User: The target is a bacterial HMA domain-containing protein: MTKYTLVVDGMMCGMCESHVNDAVRKAFPVKKVTSSHSRKQTVVVAEEPIDEARLRQVIDATGYTVQSVSCEPYEKKGLFSWGK
The starting binder is an antibody Fv: VH: EVQLVESGGGVVQPGRSLRLSCAASEFSERVPGMHWVRQAPGKGLEWVALIFPRDGVKYYADSVKGRFTISRDNSKNTLYLQMNSLRAEDTAVYYCARIYSPDSSSNYYAIVWGQGTTVTVSS VL: EIVMTQSPAFMSATPGDKVNISCKASQDIGADLNWYQQKPGEAAIFIIQEASILQPGISPRFSGSGYGTDFTLTINNIESEDAAYYFCLQLKSFPLTFGGGTKVEIK

Here is the predicted structure of the unmutated complex.
């Protein structure tokens, strides 16, 4: 899995976070997306690699601004099931 | 400074349609969202719908989903609420509200409310 | 859906009083809570952003506090023009939900 960390400017509340998250979910088959307006950050985890240019484009289209994107290999530690 | 003026309210029978309009005195691409909020007589406020103007993404309250459509004319500073299949419980004063950031250096956002337009749904 | 429970529904105050209005969320909303003032027949006025940030142009007699699920709007040295309905609104998740409102009267 790959973890993308984006610096996103312009989010001001939970509505903006939901907006970015929903835009990403609609465009890509992600495992997880979370956004924080206070940290100016969106984190995307995907099973398959995502085109970073498309990811930036999708978020920029919401009206918020991607200032940077970084990615790294991501491995969930231990069991991640609710049933554990 | 932004001013919002609602129009299109009226008295209609159940099952009919109305279209509400909200004219803004100016438009900004930095508007994070445009809302419709309603208040039934003697009751509290209820959020109805939101459109994000840049990409047109929309959200609705469950009570109106499938019957109401929020929209915006990008070439005009106008927000719309198309209300179909109206019910008695839709009777309310309808307000538009606009949330925007006055500048990029502030943690504040401004909220502007219109004066409201009244919708009465009765037999 | 996040339910916002506001209390009291009604209160009567004397000029100069300190008034507290409570808003409780059915689940953790962090600080994503706004406060509004509404007088009869008028549009709402935005007074507190994100639980505690006083809006420009709003009297410093108003303050907000809380995080997570429990929030308070405080009106110090209440004046006759503060008679109004007060509402909280959570902005954490859709659908956005208001509290039921608190009617404040001044004697």
């Amino acid at each position: 899995m790959t973890k993308y960390t984006l610096v996103v400017d312009g989010m001001m509340c939970g509505m903006c976070e939901s907006h970015v998250n929903d835009a990403v979910r609609k465009a890509f088959p992600v495992k997880k997306v979370t956004s924080s307006h206070s940290r100016k950050q969106t984190v995307v985890v995907a099973e398959e690699p995502i085109d970073e240019a498309r990811l930036r484009q999708v978020i920029d289209a919401t009206g918020y601004t991607v200032q940077s994107v970084s990615c790294e290999p991501y491995e969930k530690k231990g069991l991640f099931s609710w049933g554990k | 400074e932004v001013q919002l003026v609602e129009s299109g309210g009226g008295v209609v029978q159940p099952g009919r349609s109305l279209r509400l309009s909200c004219a803004a005195s100016e438009f900004s691409e930095r508007v994070p969202g445009m809302h419709w909020v309603r208040q039934a007589p003697g009751k509290g406020l209820e959020w109805v719908a939101l459109i994000f103007p840049r990409d047109g993404v929309k959200y609705y309250a469950d009570s109106v989903k499938g019957r109401f459509t929020i929209s915006r004319d990008n070439s005009k500073n106008t927000l719309y609420l198309q209300m179909n299949s109206l019910r008695a419980e839709d009777t309310a004063v309808y307000y538009c509200a606009r949330i925007y950031s006055p500048d990029s250096s502030s943690n504040y956002y401004a909220i502007v409310w219109g004066q409201g337009t009244t919708v009465t749904v009765s037999s | 859906e996040i339910v916002m429970t506001q209390s009291p529904a009604f209160m009567s105050a004397t000029p100069g009083d300190k008034v507290n209005i409570s808003c409780k969320a059915s689940q953790d909303i962090g600080a994503d809570l706004n406060w509004y003032q509404q007088k009869p027949g008028e549009a709402a006025i935005f007074i507190i952003q994100e639980a505690s940030i006083l809006q420009p142009g709003i009297s410093p007699r108003f303050s907000g506090s809380g995080y997570g699920t429990d929030f308070t709007l405080t009106i110090n040295n209440i004046e006759s023009e503060d008679a109004a309905y007060y509402f909280c609104l959570q902005l954490k998740s859709f659908p956005l939900t208001f509290g039921g409102g608190t009617k404040v009267e001044i004697k």
Where do they meet?

Expert: The site spans the target's helical residues Gly14 to His19, Asp22, Ala61 and Thr62, with Gly10, Met12, Cys13, His37, Gly63 and Tyr64 in loops. Numbering is sequential along each chain. Binder residues are marked heavy or light, and unmarked residues are the target's. All structures and binding effects here are computed estimates, untested by experiment. Each candidate is compared with the reference, the best design so far.

User: In CDR-H2, heavy Phe52 rests against Met15 and His19, while heavy Ser106 in CDR-H3 grazes Met12. Could heavy F52I/S106M weaken the interaction?

Expert: Yes, it likely weakens it greatly, so the starting design remains the reference. The candidate has no reliable modelled pose. Isoleucine may be a poor substitute for a flat ring here, but the two replacements cannot be judged separately.

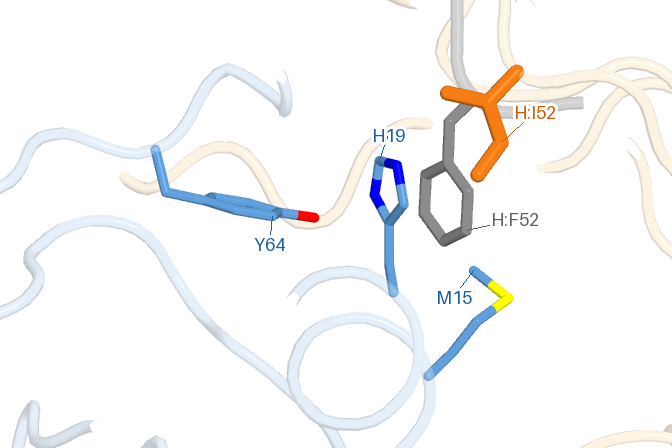
Heavy F52I near Met15, His19 and Tyr64, with the old side chain gray, the new one orange and target residues blue. Dashes in these pictures mark polar contacts in a single prediction; the discussion ignores those that don't recur across predictions.

User: Heavy Asp55 hydrogen-bonds to His19 and touches Thr62, and light Phe94 in CDR-L3 lies against Met15 and Ser18. Could heavy D55I with light F94H give a tighter hold?

Expert: No, the predicted hold is far looser, and neither is kept. Again no dependable pose emerges. Isoleucine cannot form that side-chain hydrogen bond, and histidine is a more polar neighbour for Met15; either could be responsible.

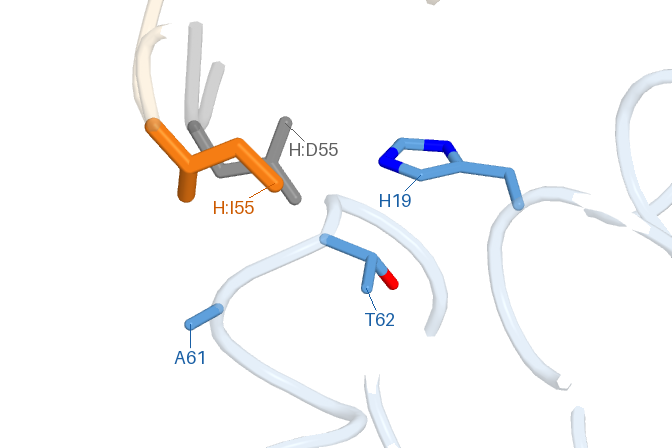
Heavy D55I, overlaid on the reference pose, with His19, Ala61 and Thr62.

User: Heavy Tyr59 hydrogen-bonds to Asp22. Which way does binding move with heavy Y59S?

Expert: Downward: predicted binding deteriorates, and the reference stands. Heavy Ser59 makes no lasting contact, and heavy Val57 leaves His19, although heavy Pro32 picks up Cys16 and heavy Leu50 picks up Met15. Serine has a hydroxyl too, but is probably too short to deliver it to Asp22.

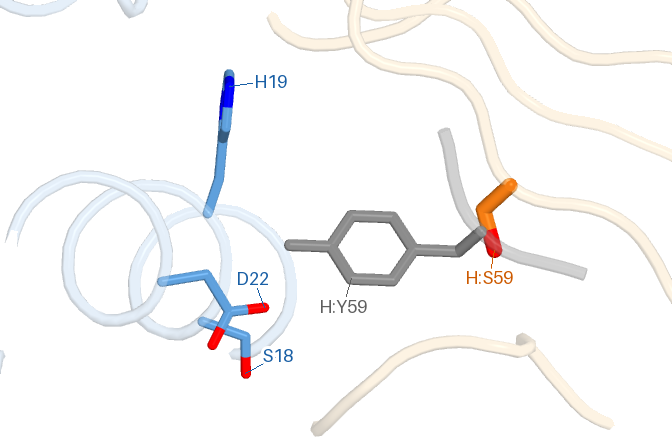
Heavy Y59S with Ser18, His19 and Asp22.

User: Neither heavy Pro32 in CDR-H1 nor heavy Ile111 in CDR-H3 touches the target consistently. What does heavy P32L/I111V do to affinity?

Expert: It raises predicted affinity, and this candidate becomes the reference. Heavy Leu32 settles against Met12, while heavy Val111 makes no steady contact. Heavy Pro102 also reaches Met12, and heavy Leu50 and heavy Ile99 reach Met15. Leucine's nonpolar reach plausibly suits the methionine, though its share of the gain is not isolated.

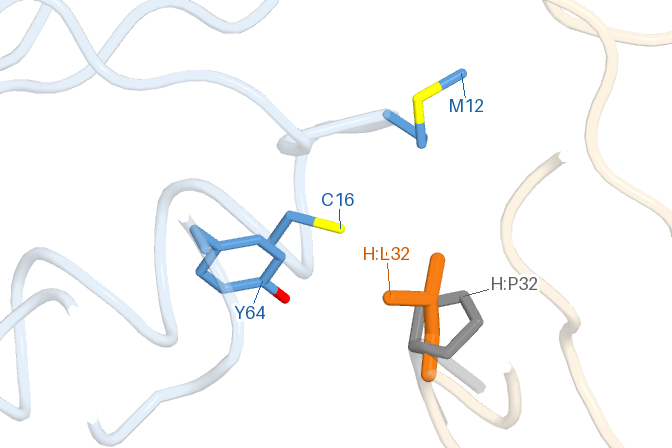
Heavy P32L with Met12, Cys16 and Tyr64.

User: Heavy Asn107 in CDR-H3 has no steady target contact. Would heavy N107D make the binder better?

Expert: Probably not; it looks unchanged and is not carried forward. Heavy Asp107 only brushes Met12, and heavy Pro102 loses that contact. The new charge seems to find no partner.

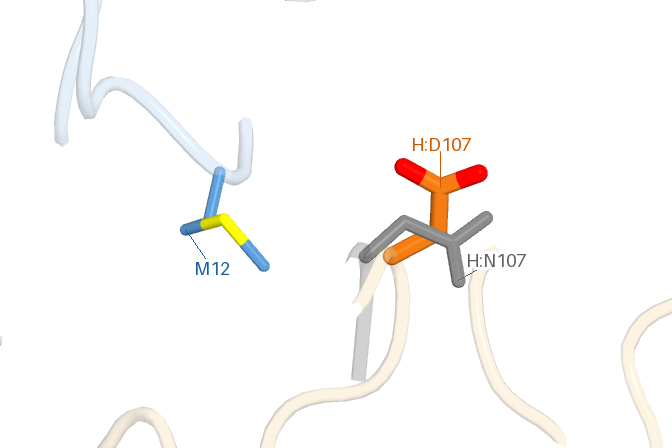
Heavy N107D beside Met12.

User: Heavy Phe52 still meets Met15 and His19, and heavy Tyr59 still bonds to Asp22. Is heavy F52L/Y59E favourable for binding?

Expert: No, it is predicted to be strongly unfavourable, and the reference stays. No pose can be trusted. Leucine lacks the aromatic face, and glutamate would bring negative charge toward Asp22, so both are plausible causes.

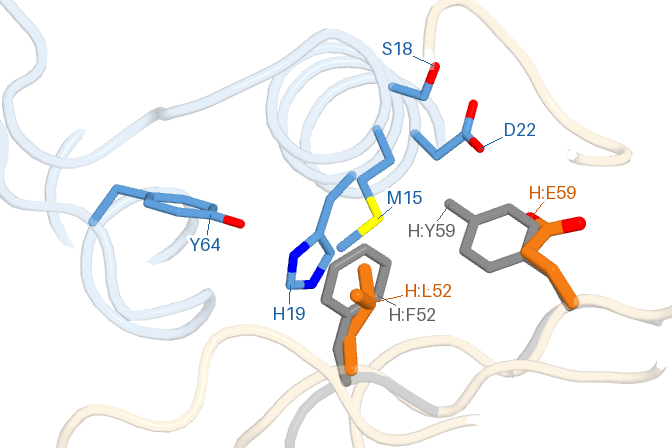
Heavy F52L/Y59E, overlaid on the reference pose, with Met15, Ser18, His19, Asp22 and Tyr64.

User: Light Leu96 in CDR-L3 touches Met15. Could light L96P weaken the interaction?

Expert: Unlikely; it should stay similar, so the reference keeps its leucine. Light Pro96 still touches Met15. Light Asp32 gains a hydrogen bond to His37, and light Leu91 a backbone bond to Gly14. Meanwhile heavy Leu50 and heavy Ile99 lose Met15, and heavy Tyr109 loses Cys13. These shifts may roughly cancel.

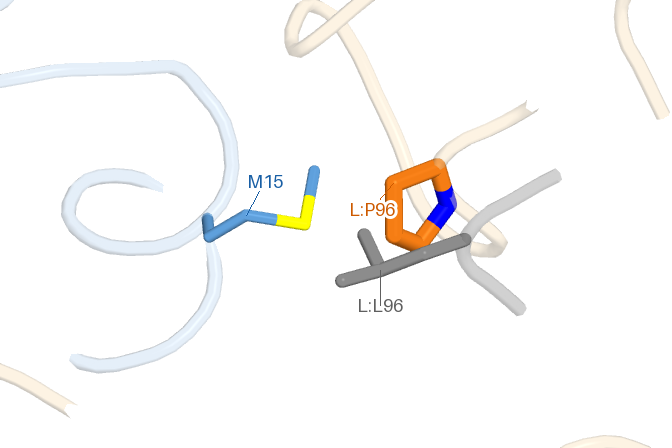
Light L96P beside Met15.

User: Heavy Gly33 in CDR-H1 makes no regular contact with the target. Could heavy G33F give a tighter hold?

Expert: Yes, the modelled hold is tighter, making this the new reference. Heavy Phe33 lies against Cys13 and Met15, and light Leu91 gains a backbone hydrogen bond to Gly14. Heavy Leu50 and heavy Ile99 give up Met15, and heavy Pro102 gives up Met12. The ring probably fills space that glycine leaves empty, and aromatic faces pair well with sulfur-containing side chains.

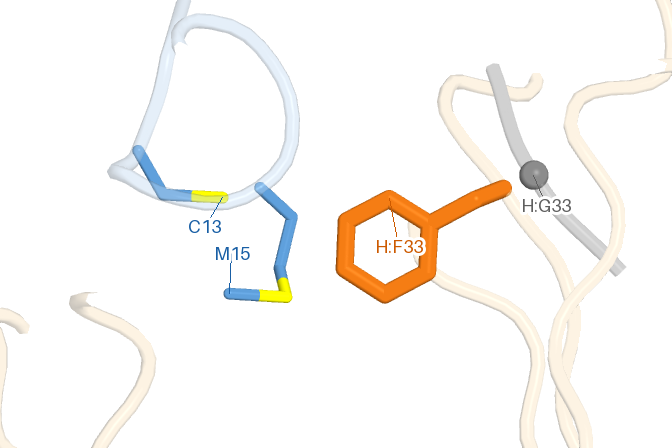
Heavy G33F with Cys13 and Met15.

User: Heavy Val57 touches His19, and light Asp32 in CDR-L1 sits near the like-charged Glu17. Which way does binding move with heavy V57L and light D32Y together?

Expert: Downward: computed binding deteriorates, and both are dropped. Light Tyr32 contacts Gly14, Glu17 and His37 and hydrogen-bonds to Glu17, while heavy Leu57 meets Lys26 instead of His19. Heavy Leu32 gains Cys16 and heavy Tyr109 gains Cys13, but light Leu91 loses its Gly14 bond and light Phe94 loses Ser18. Those losses may outweigh the relief of charge repulsion, though neither replacement can be blamed alone.

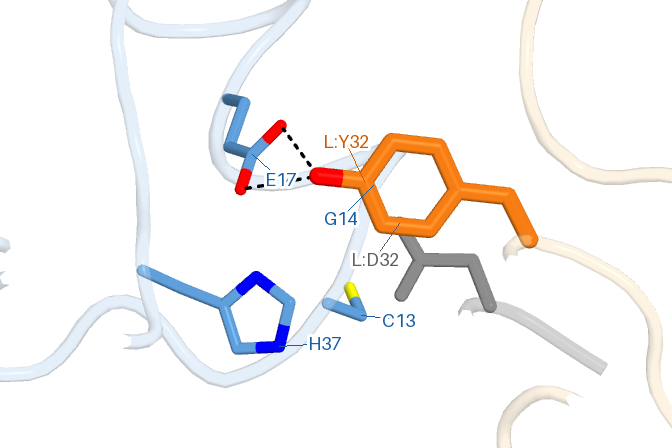
Light D32Y with Cys13, Gly14, Glu17 and His37.

User: Heavy Arg54 in CDR-H2 leans on Thr62 and Gly63. What does heavy R54G do to affinity?

Expert: It leaves predicted affinity about the same, and the reference is unchanged. Heavy Gly54 only skims Thr62, while heavy Asp55 gains contact there. Arginine's length and charge apparently add little against this uncharged patch.

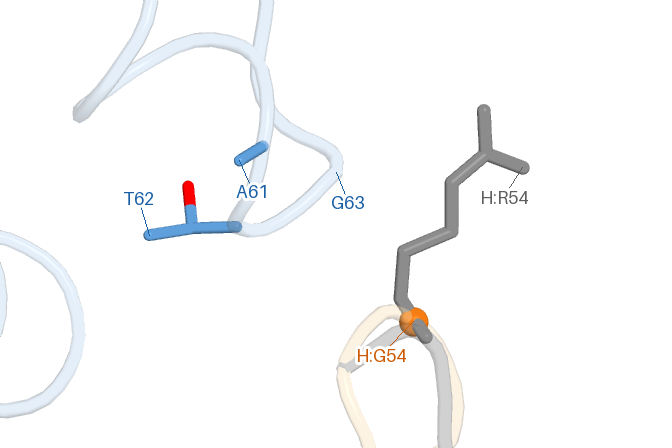
Heavy R54G with Ala61, Thr62 and Gly63.

User: Would heavy F52A alone, replacing the ring against Met15 and His19, make the binder better?

Expert: Probably not; it looks far worse and is set aside. Heavy Ala52 reaches His19 but not Met15. Heavy Phe33 trades Cys13 for His19, and light Asp32 gains Cys13 and a hydrogen bond to the Gly14 backbone. This single replacement shows that the position matters, probably because alanine leaves a gap that neighbours cannot make good.

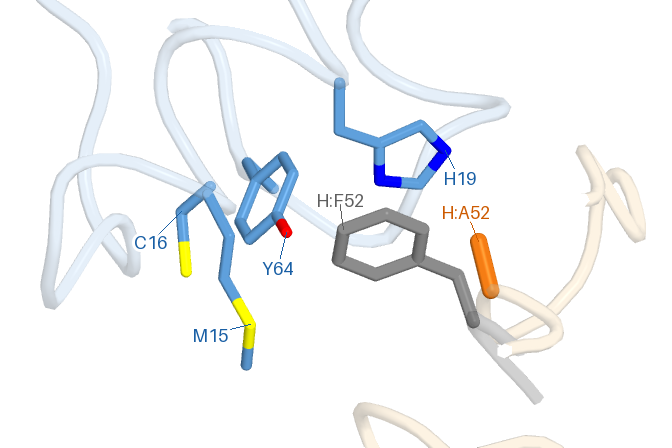
Heavy F52A with Met15, Cys16, His19 and Tyr64.

User: Heavy Arg54 remains against Thr62 and Gly63, and heavy Ala110 in CDR-H3 has no stable contact. Is heavy R54V/A110S favourable?

Expert: Yes, it is predicted to be favourable, and it becomes the reference. Heavy Val54 keeps both contacts, and heavy Ser110 makes no steady ones. Compact valine may cover the patch with less flexibility to lose than arginine, or serine may influence its loop. The contacts do not explain the gain.

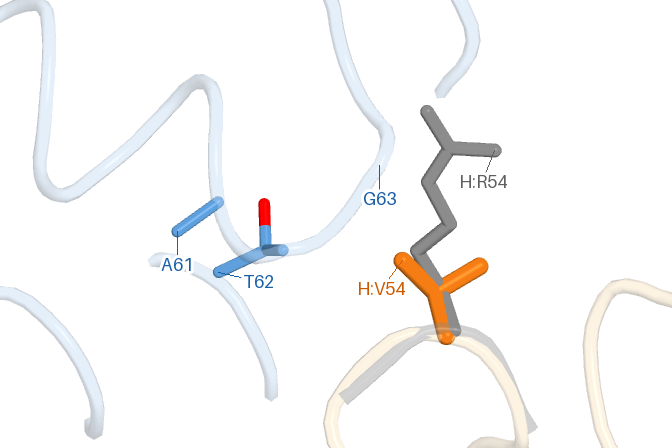
Heavy R54V with Ala61, Thr62 and Gly63.

User: Heavy Phe52 contacts Met15 and His19, and heavy Val54 contacts Thr62 and Gly63. Could heavy F52M/V54G weaken the interaction?

Expert: Yes, it likely weakens it greatly, so the reference holds. Heavy Met52 keeps both partners, heavy Gly54 just grazes Thr62, and light Leu91 loses Cys13. A flexible methionine may touch the same residues without supporting them as a ring does. Glycine is tolerated in place of arginine, but losing valine could still contribute.

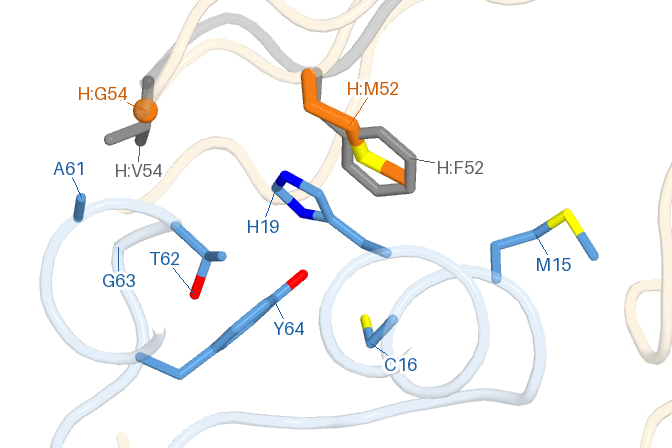
Heavy F52M/V54G with Met15, Cys16, His19, Ala61, Thr62, Gly63 and Tyr64.

User: Heavy Leu32 sits against Met12. Could heavy L32I give a tighter hold?

Expert: No, the expected hold stays similar, and leucine is retained. Heavy Ile32 also meets Met12, suggesting that nonpolar bulk matters more here than exact branching.

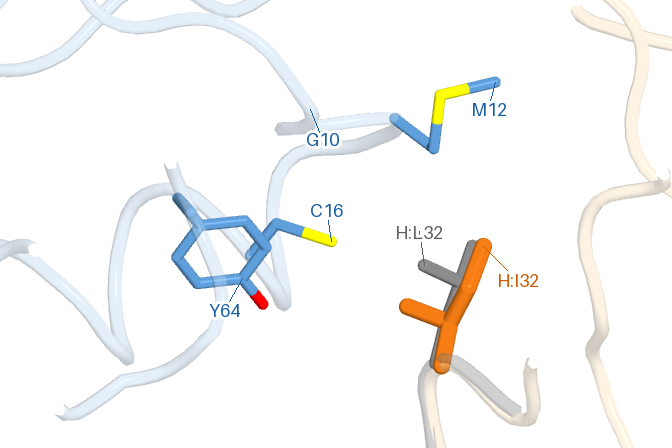
Heavy L32I with Gly10, Met12, Cys16 and Tyr64.

User: Heavy Val54 covers Thr62 and Gly63, while heavy Tyr59 both touches and hydrogen-bonds to Asp22. Which way does binding move with heavy V54F/Y59F?

Expert: Downward: modelled binding deteriorates, and neither is adopted. Heavy Phe54 extends its contacts to Ala61, heavy Phe59 touches Asp22 without the hydrogen bond, and light Leu91 loses Cys13. The missing hydroxyl is a plausible cause, consistent with the serine result, but the larger ring at heavy position 54 may also cost something.

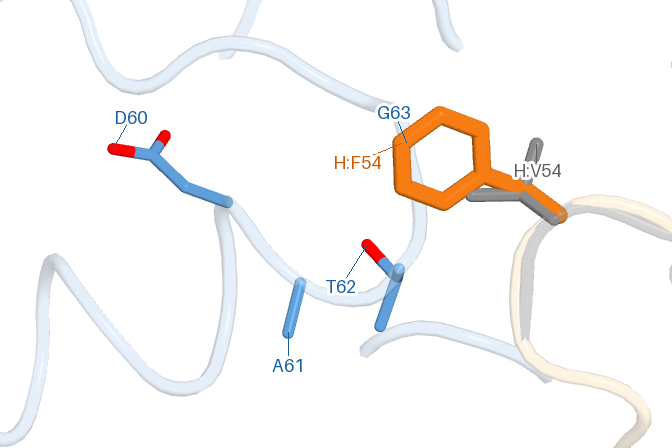
Heavy V54F with Asp60, Ala61, Thr62 and Gly63.

User: Light Leu91 touches Cys13 and Met15 and forms backbone hydrogen bonds with Gly14 and Met15. Light Leu96 also touches Met15. What does light L91E/L96W do to affinity?

Expert: It sharply reduces predicted affinity, leaving the reference in place. Both new residues touch Met15, but light Glu91 loses Cys13 and the backbone bonds, and light Phe94 loses Met15. Heavy Tyr109 gains Cys13 and light Glu50 gains packing against His37. Charge in a nonpolar spot, tryptophan's bulk, or both may dislodge CDR-L3.

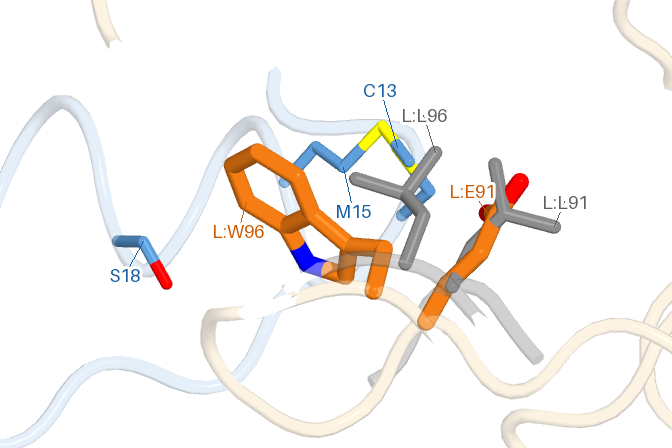
Light L91E/L96W with Cys13, Met15 and Ser18.

User: Which design is best overall, and what does this target want?

Expert: The best carries heavy P32L/G33F/R54V/A110S/I111V. It has a confidently modelled interface and is predicted to bind far better than the start: VH: EVQLVESGGGVVQPGRSLRLSCAASEFSERVLFMHWVRQAPGKGLEWVALIFPVDGVKYYADSVKGRFTISRDNSKNTLYLQMNSLRAEDTAVYYCARIYSPDSSSNYYSVVWGQGTTVTVSS VL: EIVMTQSPAFMSATPGDKVNISCKASQDIGADLNWYQQKPGEAAIFIIQEASILQPGISPRFSGSGYGTDFTLTINNIESEDAAYYFCLQLKSFPLTFGGGTKVEIK

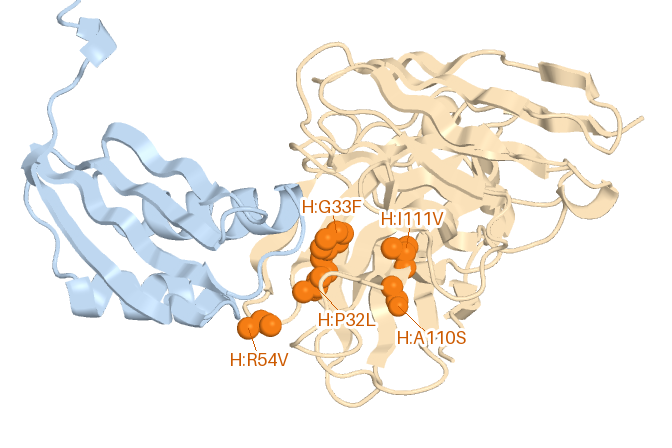
The whole final complex, target pale blue and binder pale orange, with side chains that differ from the start as orange spheres.

The predictions favour a nonpolar enclosure for Met15, built from heavy Phe33, heavy Leu50, heavy Phe52, light Leu91, light Phe94 and light Leu96. Aromatic rings at heavy positions 33 and 52 have the clearest support. Leucine or isoleucine at heavy position 32 suits Met12, and valine at heavy position 54 fits Thr62 and Gly63, though its benefit appears only in a paired replacement.

Around that core, they favour heavy Tyr59 reaching Asp22 with its hydroxyl, heavy Asp55 bonding to His19, and the light Leu91 backbone pairing with Gly14 and Met15. Light Glu50 also bonds to His37, but is never varied.

They argue against removing the heavy Phe52 ring or shortening heavy Tyr59 and, less certainly, against charge or extra bulk in CDR-L3 beside Met15. New contacts at the rim are not enough when existing ones along the target's helix are lost.